# Nanobody mutations against a WYL domain-containing protein

The target is a WYL domain-containing protein from Tissierellia bacterium.

Target sequence: MKVVAKPIEVLAVFSTDGNIRPYRFRVESQNHMQMIRVDRVICVEEERVAGIHAIHFDCRSRINDQEVMYQLRYQTHDCRWILFKI

Starting nanobody, numbered sequentially along the chain: EVQLVESGGGLVQPGGSLRLSCAASGFNFGYYVIAWFRQAPGKEREGVSGIFALDDYIYYADSVKGRFTISSDNAKNTVYLQMNSLRPEDTAVYYCARVKYLEDIITGNLEYTYWGKGTLVTVSS

Backbone model:
Amino acid sequence: MKVVAKPIEVLAVFSTDGNIRPYRFRVESQNHMQMIRVDRVICVEEERVAGIHAIHFDCRSRINDQEVMYQLRYQTHDCRWILFKI
Amino acid sequence: EVQLVESGGGLVQPGGSLRLSCAASGFNFGYYVIAWFRQAPGKEREGVSGIFALDDYIYYADSVKGRFTISSDNAKNTVYLQMNSLRPEDTAVYYCARVKYLEDIITGNLEYTYWGKGTLVTVSS
């Protein structure tokens, strides 16, 4: 996978147990905003670095008839989502 | 400390039923895949079923589909495997596991897997 570190807009569910599941995100591709459904979350890892809590979501989606793996990151302190690598 | 404690194994006649339990502690239960593996004597350990509650994902091996049901009680950090219509070939030690990646159950890449001690299931007439 290649690091791209793009800021993104995400639709996510925050469960009553405090867990977070991203469902869809929008990313710029070739001068257009592309909506991508998160078809599977395959791994979740919580990381705390320098007091910053981030949740890493390894995901898989079918895009243009191909299975694509990527990682989303959610920074809990400022509520920002990043498409980190694809 | 990650802990996984299996219970519910025993001796049962073919066609019978057993319910296995796996009590988990030491990690955020909802962010991990919890799976059942089994190992019969002289055979490789194989994935049986798994559940990833965050993603609403449930896996069954073809050999158990329709007979086994996995479920979880997230409030109790416990995963269950209901085993119905048991056959002699289901005889094995059943292990509860915390698996890092969703597809590790299928691919057998178990590098980051935490294992319980196992519970013996014997199906014989």
């Amino acid at each position: 996978m290649k690091v791209v570190a793009k800021p993104i807009e995400v639709l996510a569910v925050f469960s009553t147990d405090g867990n977070i599941r991203p469902y869809r995100f929008r990313v710029e591709s070739q001068n257009h905003m592309q909506m991508i459904r998160v078809d599977r979350v395959i791994c979740v890892e919580e990381e705390r670095v320098a007091g910053i809590h981030a949740i890493h979501f390894d995901c898989r989606s079918r895009i243009n008839d191909q299975e694509v793996m990527y990682q989303l990151r959610y920074q809990t302190h400022d509520c920002r989502w990043i498409l980190f690598k694809i | 400390e990650v802990q996984l404690v299996e219970s519910g194994g025993g001796l049962v006649q073919p066609g019978g039923s057993l319910r296995l339990s796996c009590a988990a502690s030491g990690f955020n239960f909802g962010y991990y895949v919890i799976a059942w593996f089994r190992q019969a004597p002289g055979k490789e350990r194989e994935g049986v079923s798994g559940i990833f509650a965050l993603d609403d994902y449930i896996y069954y091996a073809d050999s158990v589909k329709g007979r086994f049901t996995i479920s979880s009680d997230n409030a109790k950090n416990t995963v269950y495997l209901q085993m119905n219509s048991l056959r002699p070939e289901d005889t094995a030690v059943y292990y509860c596991a915390r698996v890092k990646y969703l597809e590790d159950i299928i691919t057998g890449n178990l590098e980051y897997t935490y294992w319980g001690k196992g519970t013996l299931v014997t199906v014989s007439s």

Nothing here is measured: every structure and every effect on binding is a prediction.

## The CDR1 loop

Q: Binder Asn28 hydrogen-bonds to target Asn19. What does mutating asparagine 28 to phenylalanine do?

A: The variant is a far poorer predicted binder than the starting design, which remains the incumbent. It has no reliable pose. A bulky ring that cannot hydrogen-bond probably suits this polar spot badly.

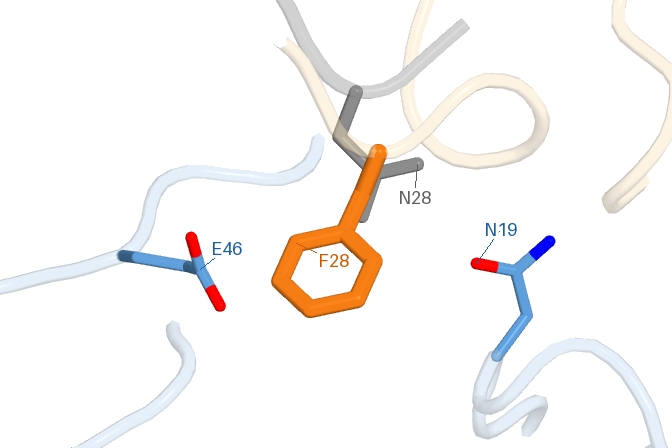
Asparagine 28 to phenylalanine near target Asn19 and Glu46, with the old side chain gray, the new one orange and target residues blue. The close-ups each come from a single predicted structure, whose polar contacts are dashed; a bond that most other predictions lack is treated as absent in the text.

Q: Binder Tyr31 rests against target Asn19, Val44 and Glu46 and hydrogen-bonds to the Ile20 backbone. How does tyrosine 31 to phenylalanine fare?

A: It is predicted to weaken binding greatly, and no convincing complex forms. Only the hydroxyl is removed, which suggests that its bond to Ile20 helps anchor the loop.

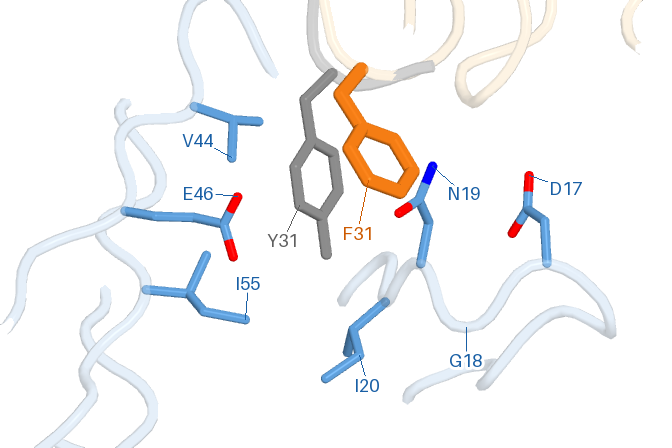
Tyrosine 31 to phenylalanine, overlaid on the incumbent's pose, near target Asn19, Ile20, Val44 and Glu46.

## Contacts across the CDR loops

Q: In CDR2, binder Tyr57 only grazes target Arg40. What follows from tyrosine 57 to arginine?

A: This is a better predicted binder and becomes the incumbent. Arg57 lies along Arg40 despite their like charges and hydrogen-bonds to the target's Val41 backbone, while binder Lys100 loses contact with target Cys43. A long, flexible side chain may fit this strand well enough to offset the repulsion.

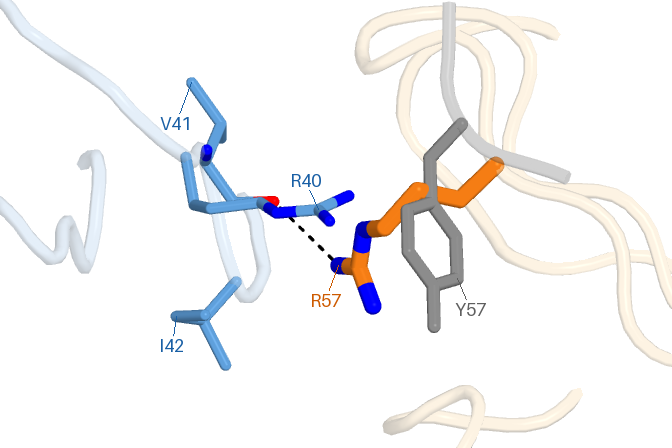
Tyrosine 57 to arginine beside target Arg40, Val41 and Ile42.

Q: Binder Tyr112, in CDR3, has no lasting contact with the target. What is the effect of tyrosine 112 to arginine?

A: The mutation is predicted to be neutral and is not kept. Arg112 forms a salt bridge with target Glu45, but an exposed ion pair may gain little over contact with water.

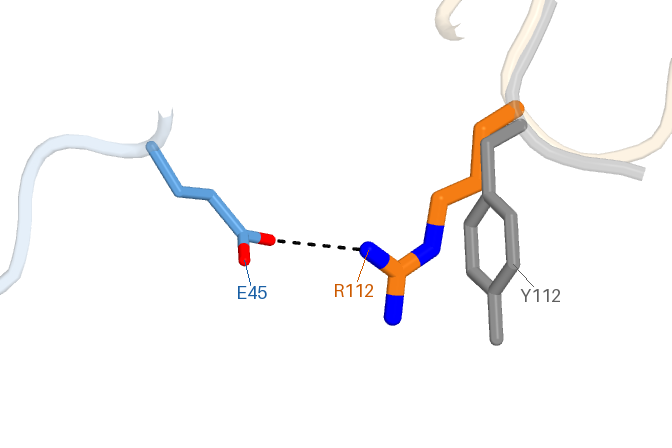
Tyrosine 112 to arginine near target Glu45.

Q: This round combines asparagine 28 to threonine, valine 33 to threonine and tyrosine 101 to arginine. In the incumbent, Asn28 hydrogen-bonds to target Glu46, Val33 makes no steady contact, and Tyr101 leans on target Ile42 and Cys43. What happens?

A: The trio is predicted to strengthen binding, and all three are carried forward. Thr28 keeps the bond to Glu46, Thr33 stays off the target, and Arg101 still covers Ile42 and Cys43. Binder Lys100 also regains Cys43. That may help, but no single mutation can be credited.

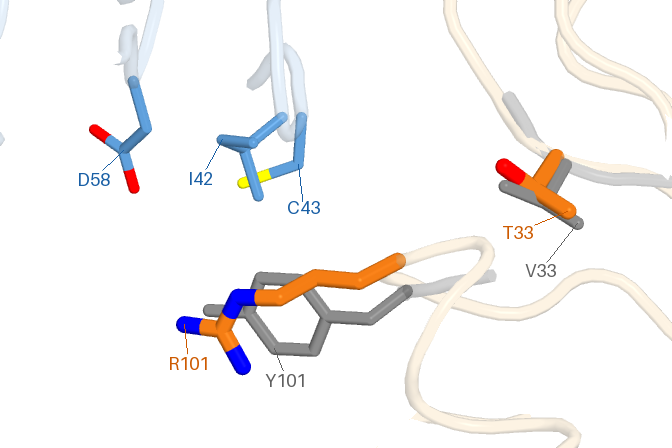
Tyrosine 101 to arginine and valine 33 to threonine, with target Ile42, Cys43 and Asp58.

Q: Binder Tyr112 still lacks a steady contact in the new incumbent. What does tyrosine 112 to arginine do here?

A: Predicted binding is essentially unchanged, so the tyrosine stays. This time Arg112 merely brushes target Glu45, suggesting that the earlier salt bridge is easily given up.

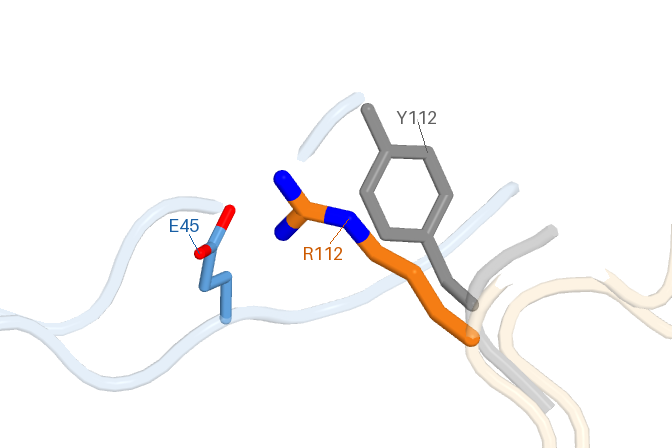
Tyrosine 112 to arginine in the updated design, near target Glu45.

## Where CDR1 and CDR2 meet the target strands

Q: Binder Tyr31 bonds to target Ile20 and touches Asn19, Val44, Glu46 and now Ile55. Binder Leu54 touches target Arg21, while Asp55 forms a salt bridge with Arg21, contacts Arg40 and Val41, and bonds to the Val41 backbone. What comes of tyrosine 31 to phenylalanine, leucine 54 to histidine and aspartate 55 to methionine together?

A: The variant is predicted to bind much more weakly and is dropped. Phe31 loses Asn19 and Ile20, although His54 picks up both. Met55 touches Arg21 and Val41 without the salt bridge or hydrogen bond, and binder Arg57 lets go of Arg40 and Val41. New contacts from binder Tyr32 and Phe52 apparently cannot offset the lost polar ones.

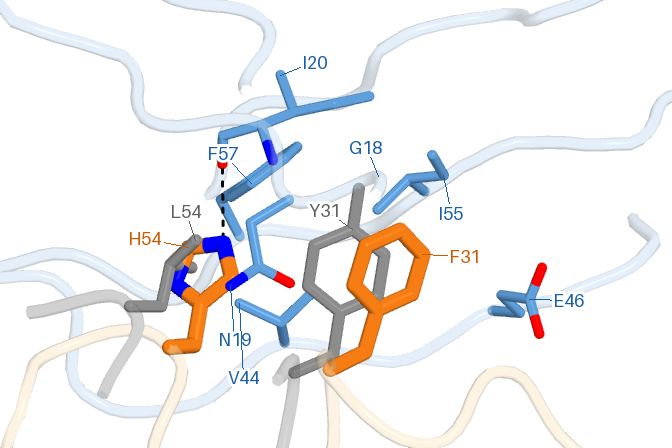
Tyrosine 31 to phenylalanine and leucine 54 to histidine, near target Asn19, Ile20, Val44 and Glu46.

Q: What about aspartate 55 to glutamine alone, at the binder position that pairs with target Arg21 and contacts Arg40 and Val41?

A: The mutation is predicted to be deleterious, and Asp55 stays. Gln55 keeps the Val41 backbone bond but has no salt bridge. Binder Leu54 loses Arg21 and Arg57 loses its Val41 bond, though Tyr32 gains target Glu45 and Glu46. The negative charge probably matters between two target arginines.

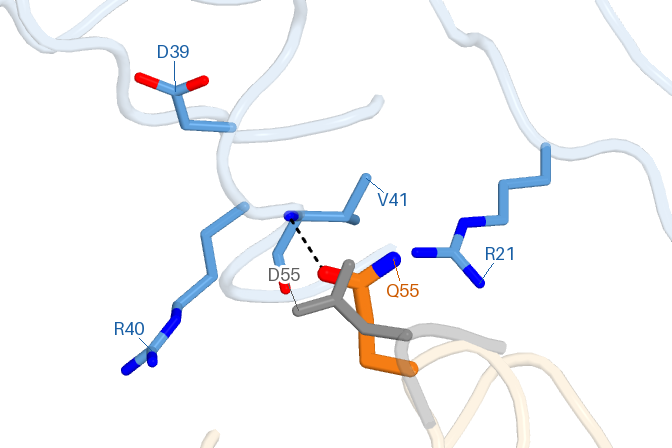
Aspartate 55 to glutamine among target Arg21, Asp39, Arg40 and Val41.

Q: Binder Tyr31 bonds to target Ile20, Phe52 sits against Val41, and Asp55 pairs with Arg21. How does the design respond to tyrosine 31 to threonine, phenylalanine 52 to valine and aspartate 55 to leucine?

A: A far poorer predicted binder results, with no trustworthy pose, and it is discarded. Two rings and a charge disappear at once. Each loss could contribute, but this round cannot separate them.

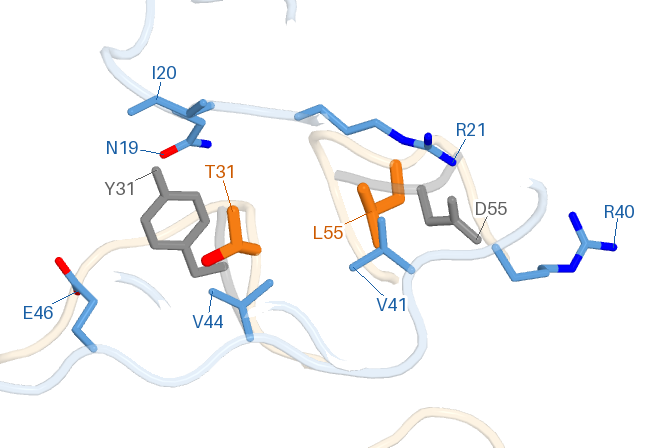
Tyrosine 31 to threonine and aspartate 55 to leucine, overlaid on the incumbent's pose, with target Ile20, Arg21, Arg40 and Val41.

Q: Binder Phe52 lies against target Val41. What is the result of phenylalanine 52 to leucine by itself?

A: It is predicted to weaken binding, so Phe52 remains. Leu52 only skims target Val41 and Ile42. Leucine is also hydrophobic, but it seems too small to cover this patch.

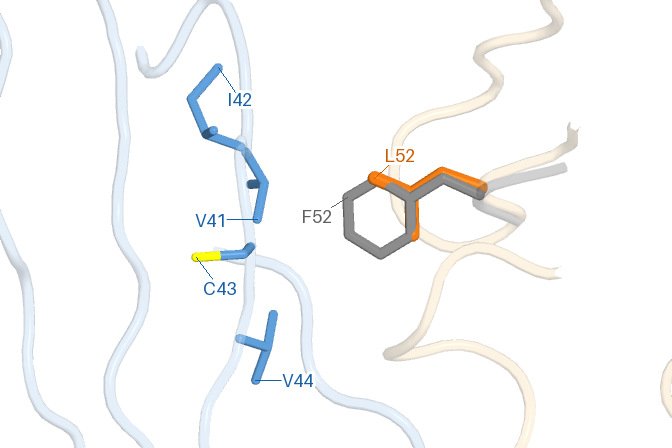
Phenylalanine 52 to leucine beside target Val41, Ile42, Cys43 and Val44.

Q: Binder Arg57 lies against the like-charged target Arg40 and bonds to the Val41 backbone. How does arginine 57 to glutamate compare?

A: The variant is a poorer predicted binder, and the incumbent stands. Glu57 does form a salt bridge with Arg40, but the backbone bond is gone. Pairing opposite charges evidently does not guarantee a gain, and an acid close to binder Asp55 may carry its own cost.

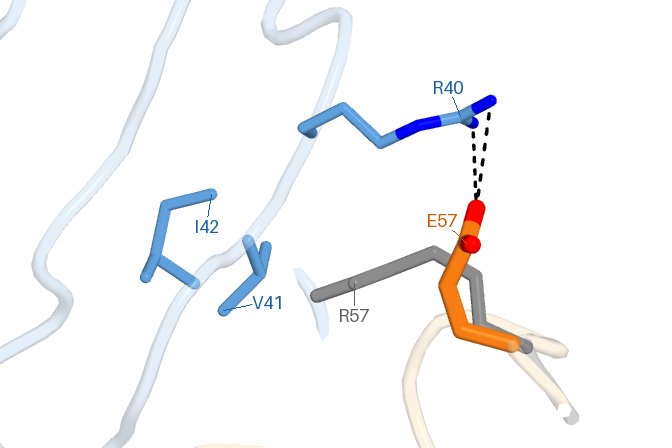
Arginine 57 to glutamate beside target Arg40, Val41 and Ile42.

Q: Binder Tyr31 bonds to target Ile20, Leu54 touches Arg21, and Glu103 hardly reaches Ile42. What do tyrosine 31 to arginine, leucine 54 to valine and glutamate 103 to tryptophan do together?

A: They are predicted to be strongly deleterious and are not kept. The variant settles into no dependable pose. Losing Tyr31 could be enough to explain this, so little can be concluded about the other two.

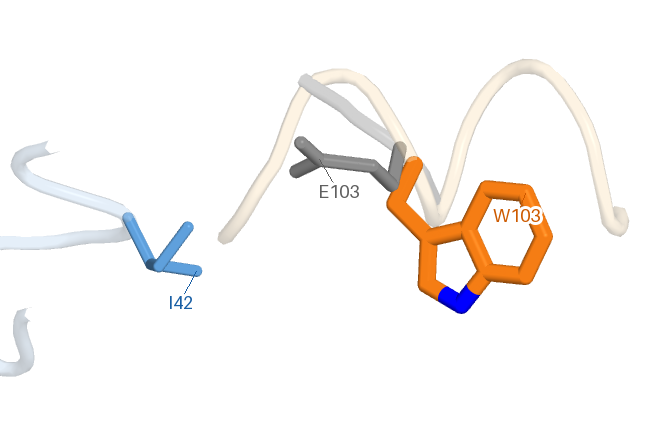
Glutamate 103 to tryptophan, overlaid on the incumbent's pose, near target Ile42.

Q: What happens with arginine 57 to lysine, given that binder Arg57 contacts target Arg40 and the Val41 backbone?

A: The change is predicted to be neutral, and Arg57 is retained. Lys57 rests on Arg40 without bonding to Val41. That bond therefore looks dispensable, and the length and positive charge common to both residues may count for more.

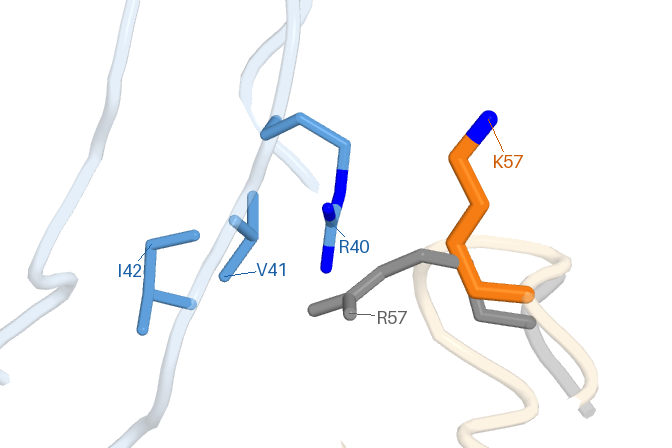
Arginine 57 to lysine beside target Arg40, Val41 and Ile42.

Q: Binder Tyr31 spans target Asn19, Val44, Glu46 and Ile55 and bonds to Ile20. How does tyrosine 31 to valine fare alone?

A: This variant is predicted to bind far more weakly and is set aside. No credible pose emerges. Valine offers neither the ring nor the hydroxyl, so it probably cannot fill the site or reach Ile20.

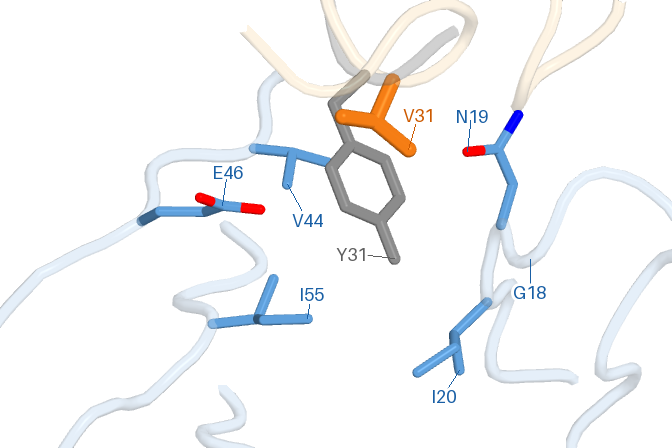
Tyrosine 31 to valine among target Asn19, Ile20, Val44, Glu46 and Ile55.

## CDR2 and its surroundings

Q: Binder Arg57 runs along target Arg40 to the Val41 backbone. What does arginine 57 to phenylalanine bring?

A: Binding is predicted to weaken, leaving the incumbent in place. Phe57 touches Arg40 but has no backbone bond. Binder Leu54 gains Val41 and Glu103 pairs with Arg40, while Asn74 loses a hydrogen bond to target Asp17. As with the original tyrosine, a ring seems less suitable than a flexible basic chain.

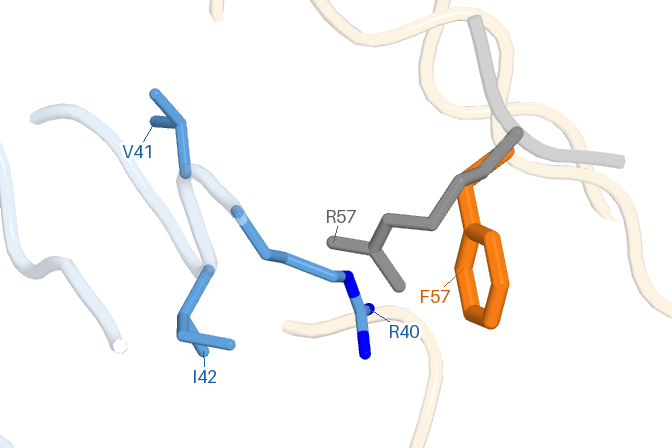
Arginine 57 to phenylalanine beside target Arg40, Val41 and Ile42.

Q: Binder Asp55 pairs with target Arg21 and bonds to the Val41 backbone. What is the outcome of aspartate 55 to histidine?

A: The mutation is predicted to be highly deleterious and is rejected. His55 hydrogen-bonds to Arg21 and touches Val41, but loses the salt bridge and backbone bond. Binder Leu54 gains a bond to Arg21, while Arg57 and Asn74 lose theirs to target Val41 and Asp17. As with glutamine, polarity appears not to replace a small acid.

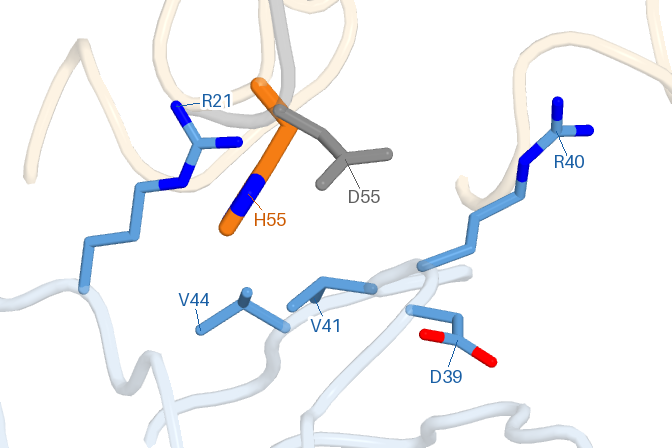
Aspartate 55 to histidine among target Arg21, Arg40, Val41 and Val44.

Q: Binder Tyr31 bonds to target Ile20, Leu54 meets Arg21, and Glu103 grazes Ile42. What follows from tyrosine 31 to valine, leucine 54 to tyrosine and glutamate 103 to arginine?

A: The combination is a much poorer predicted binder and is not adopted. Its placement on the target is uncertain. Val31 alone does similar damage, so the other two mutations offer no visible rescue.

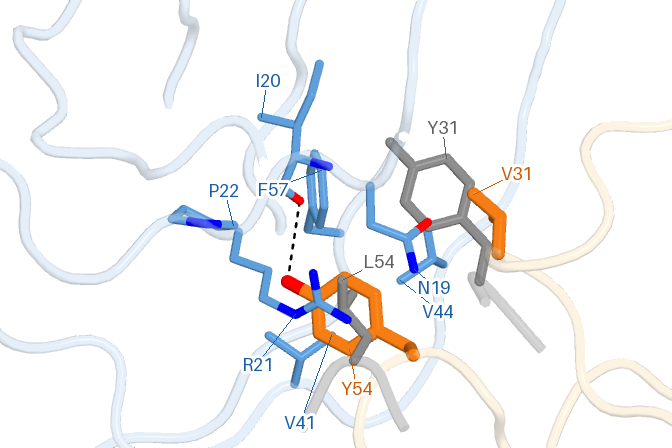
Leucine 54 to tyrosine and tyrosine 31 to valine, with target Asn19, Ile20, Arg21 and Val44.

Q: How does arginine 57 to valine affect a binder whose Arg57 contacts target Arg40 and Val41?

A: The variant is predicted to bind more weakly, so arginine stays. Val57 scarcely reaches Arg40, and binder Asn74 loses its bond to target Asp17. The side chain is probably too short.

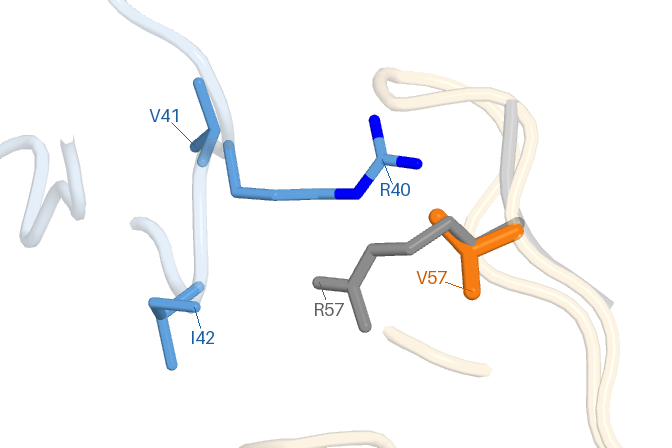
Arginine 57 to valine beside target Arg40, Val41 and Ile42.

Q: Binder Ala53, in CDR2, makes no steady target contact. What does alanine 53 to leucine do?

A: The mutation is predicted to be beneficial and joins the incumbent. Leu53 stays off the target, but binder Phe52 gains target Ile42, Leu54 gains Val41, and Tyr32 bonds to the Glu46 backbone. Binder Asp55 gives up Arg40 and Val41. The effect is presumably indirect, perhaps through added bulk repositioning the loops.

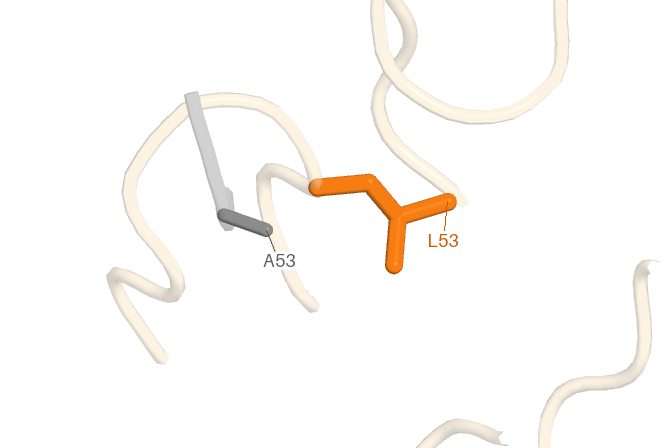
Alanine 53 to leucine, with no target residue close enough to be drawn.

## The interface as a whole

The best design carries Thr28, Thr33, Leu53, Arg57 and Arg101. It is a far better predicted binder than the start, though its modelled interface is only moderately certain.

Final sequence: EVQLVESGGGLVQPGGSLRLSCAASGFTFGYYTIAWFRQAPGKEREGVSGIFLLDDRIYYADSVKGRFTISSDNAKNTVYLQMNSLRPEDTAVYYCARVKRLEDIITGNLEYTYWGKGTLVTVSS

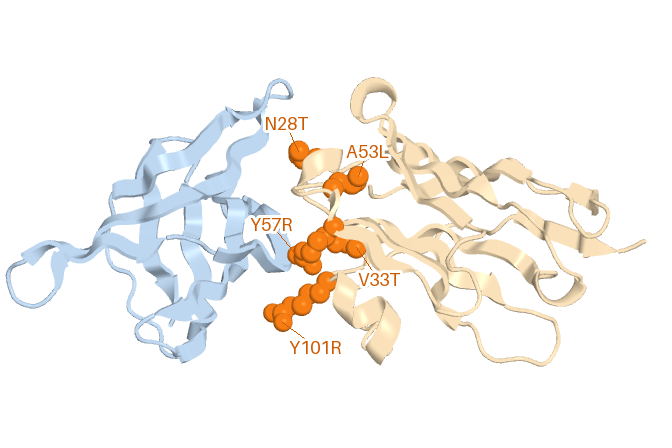
The final complex, with the target pale blue, the binder pale orange and side chains that differ from the start as orange spheres.

In CDR1, the predictions favor Tyr31, with its ring against target Val44, Glu46 and Ile55 and its hydroxyl at the Ile20 backbone. Every variant lacking it is a far poorer predicted binder. Binder position 28 suits a small polar residue that can bond to target Glu46.

Along the target strand from Arg40 to Cys43, they favor an aromatic ring at binder position 52, leucine behind the interface at 53, and arginine or lysine at 57. Binder Leu54 covers target Arg21 and Val41, while Lys100 and Arg101 lie against Cys43. Aspartate is preferred to the replacements tried at 55, although those rounds precede Leu53 and Asp55 is not among the main final contacts.

The predictions argue against a bulky ring at binder position 28, smaller side chains at 52, uncharged ones at 55, and short, aromatic or acidic ones at 57. They also discourage adding a salt bridge for its own sake, since neither the one to target Arg40 from position 57 nor the one to Glu45 from 112 improves predicted binding.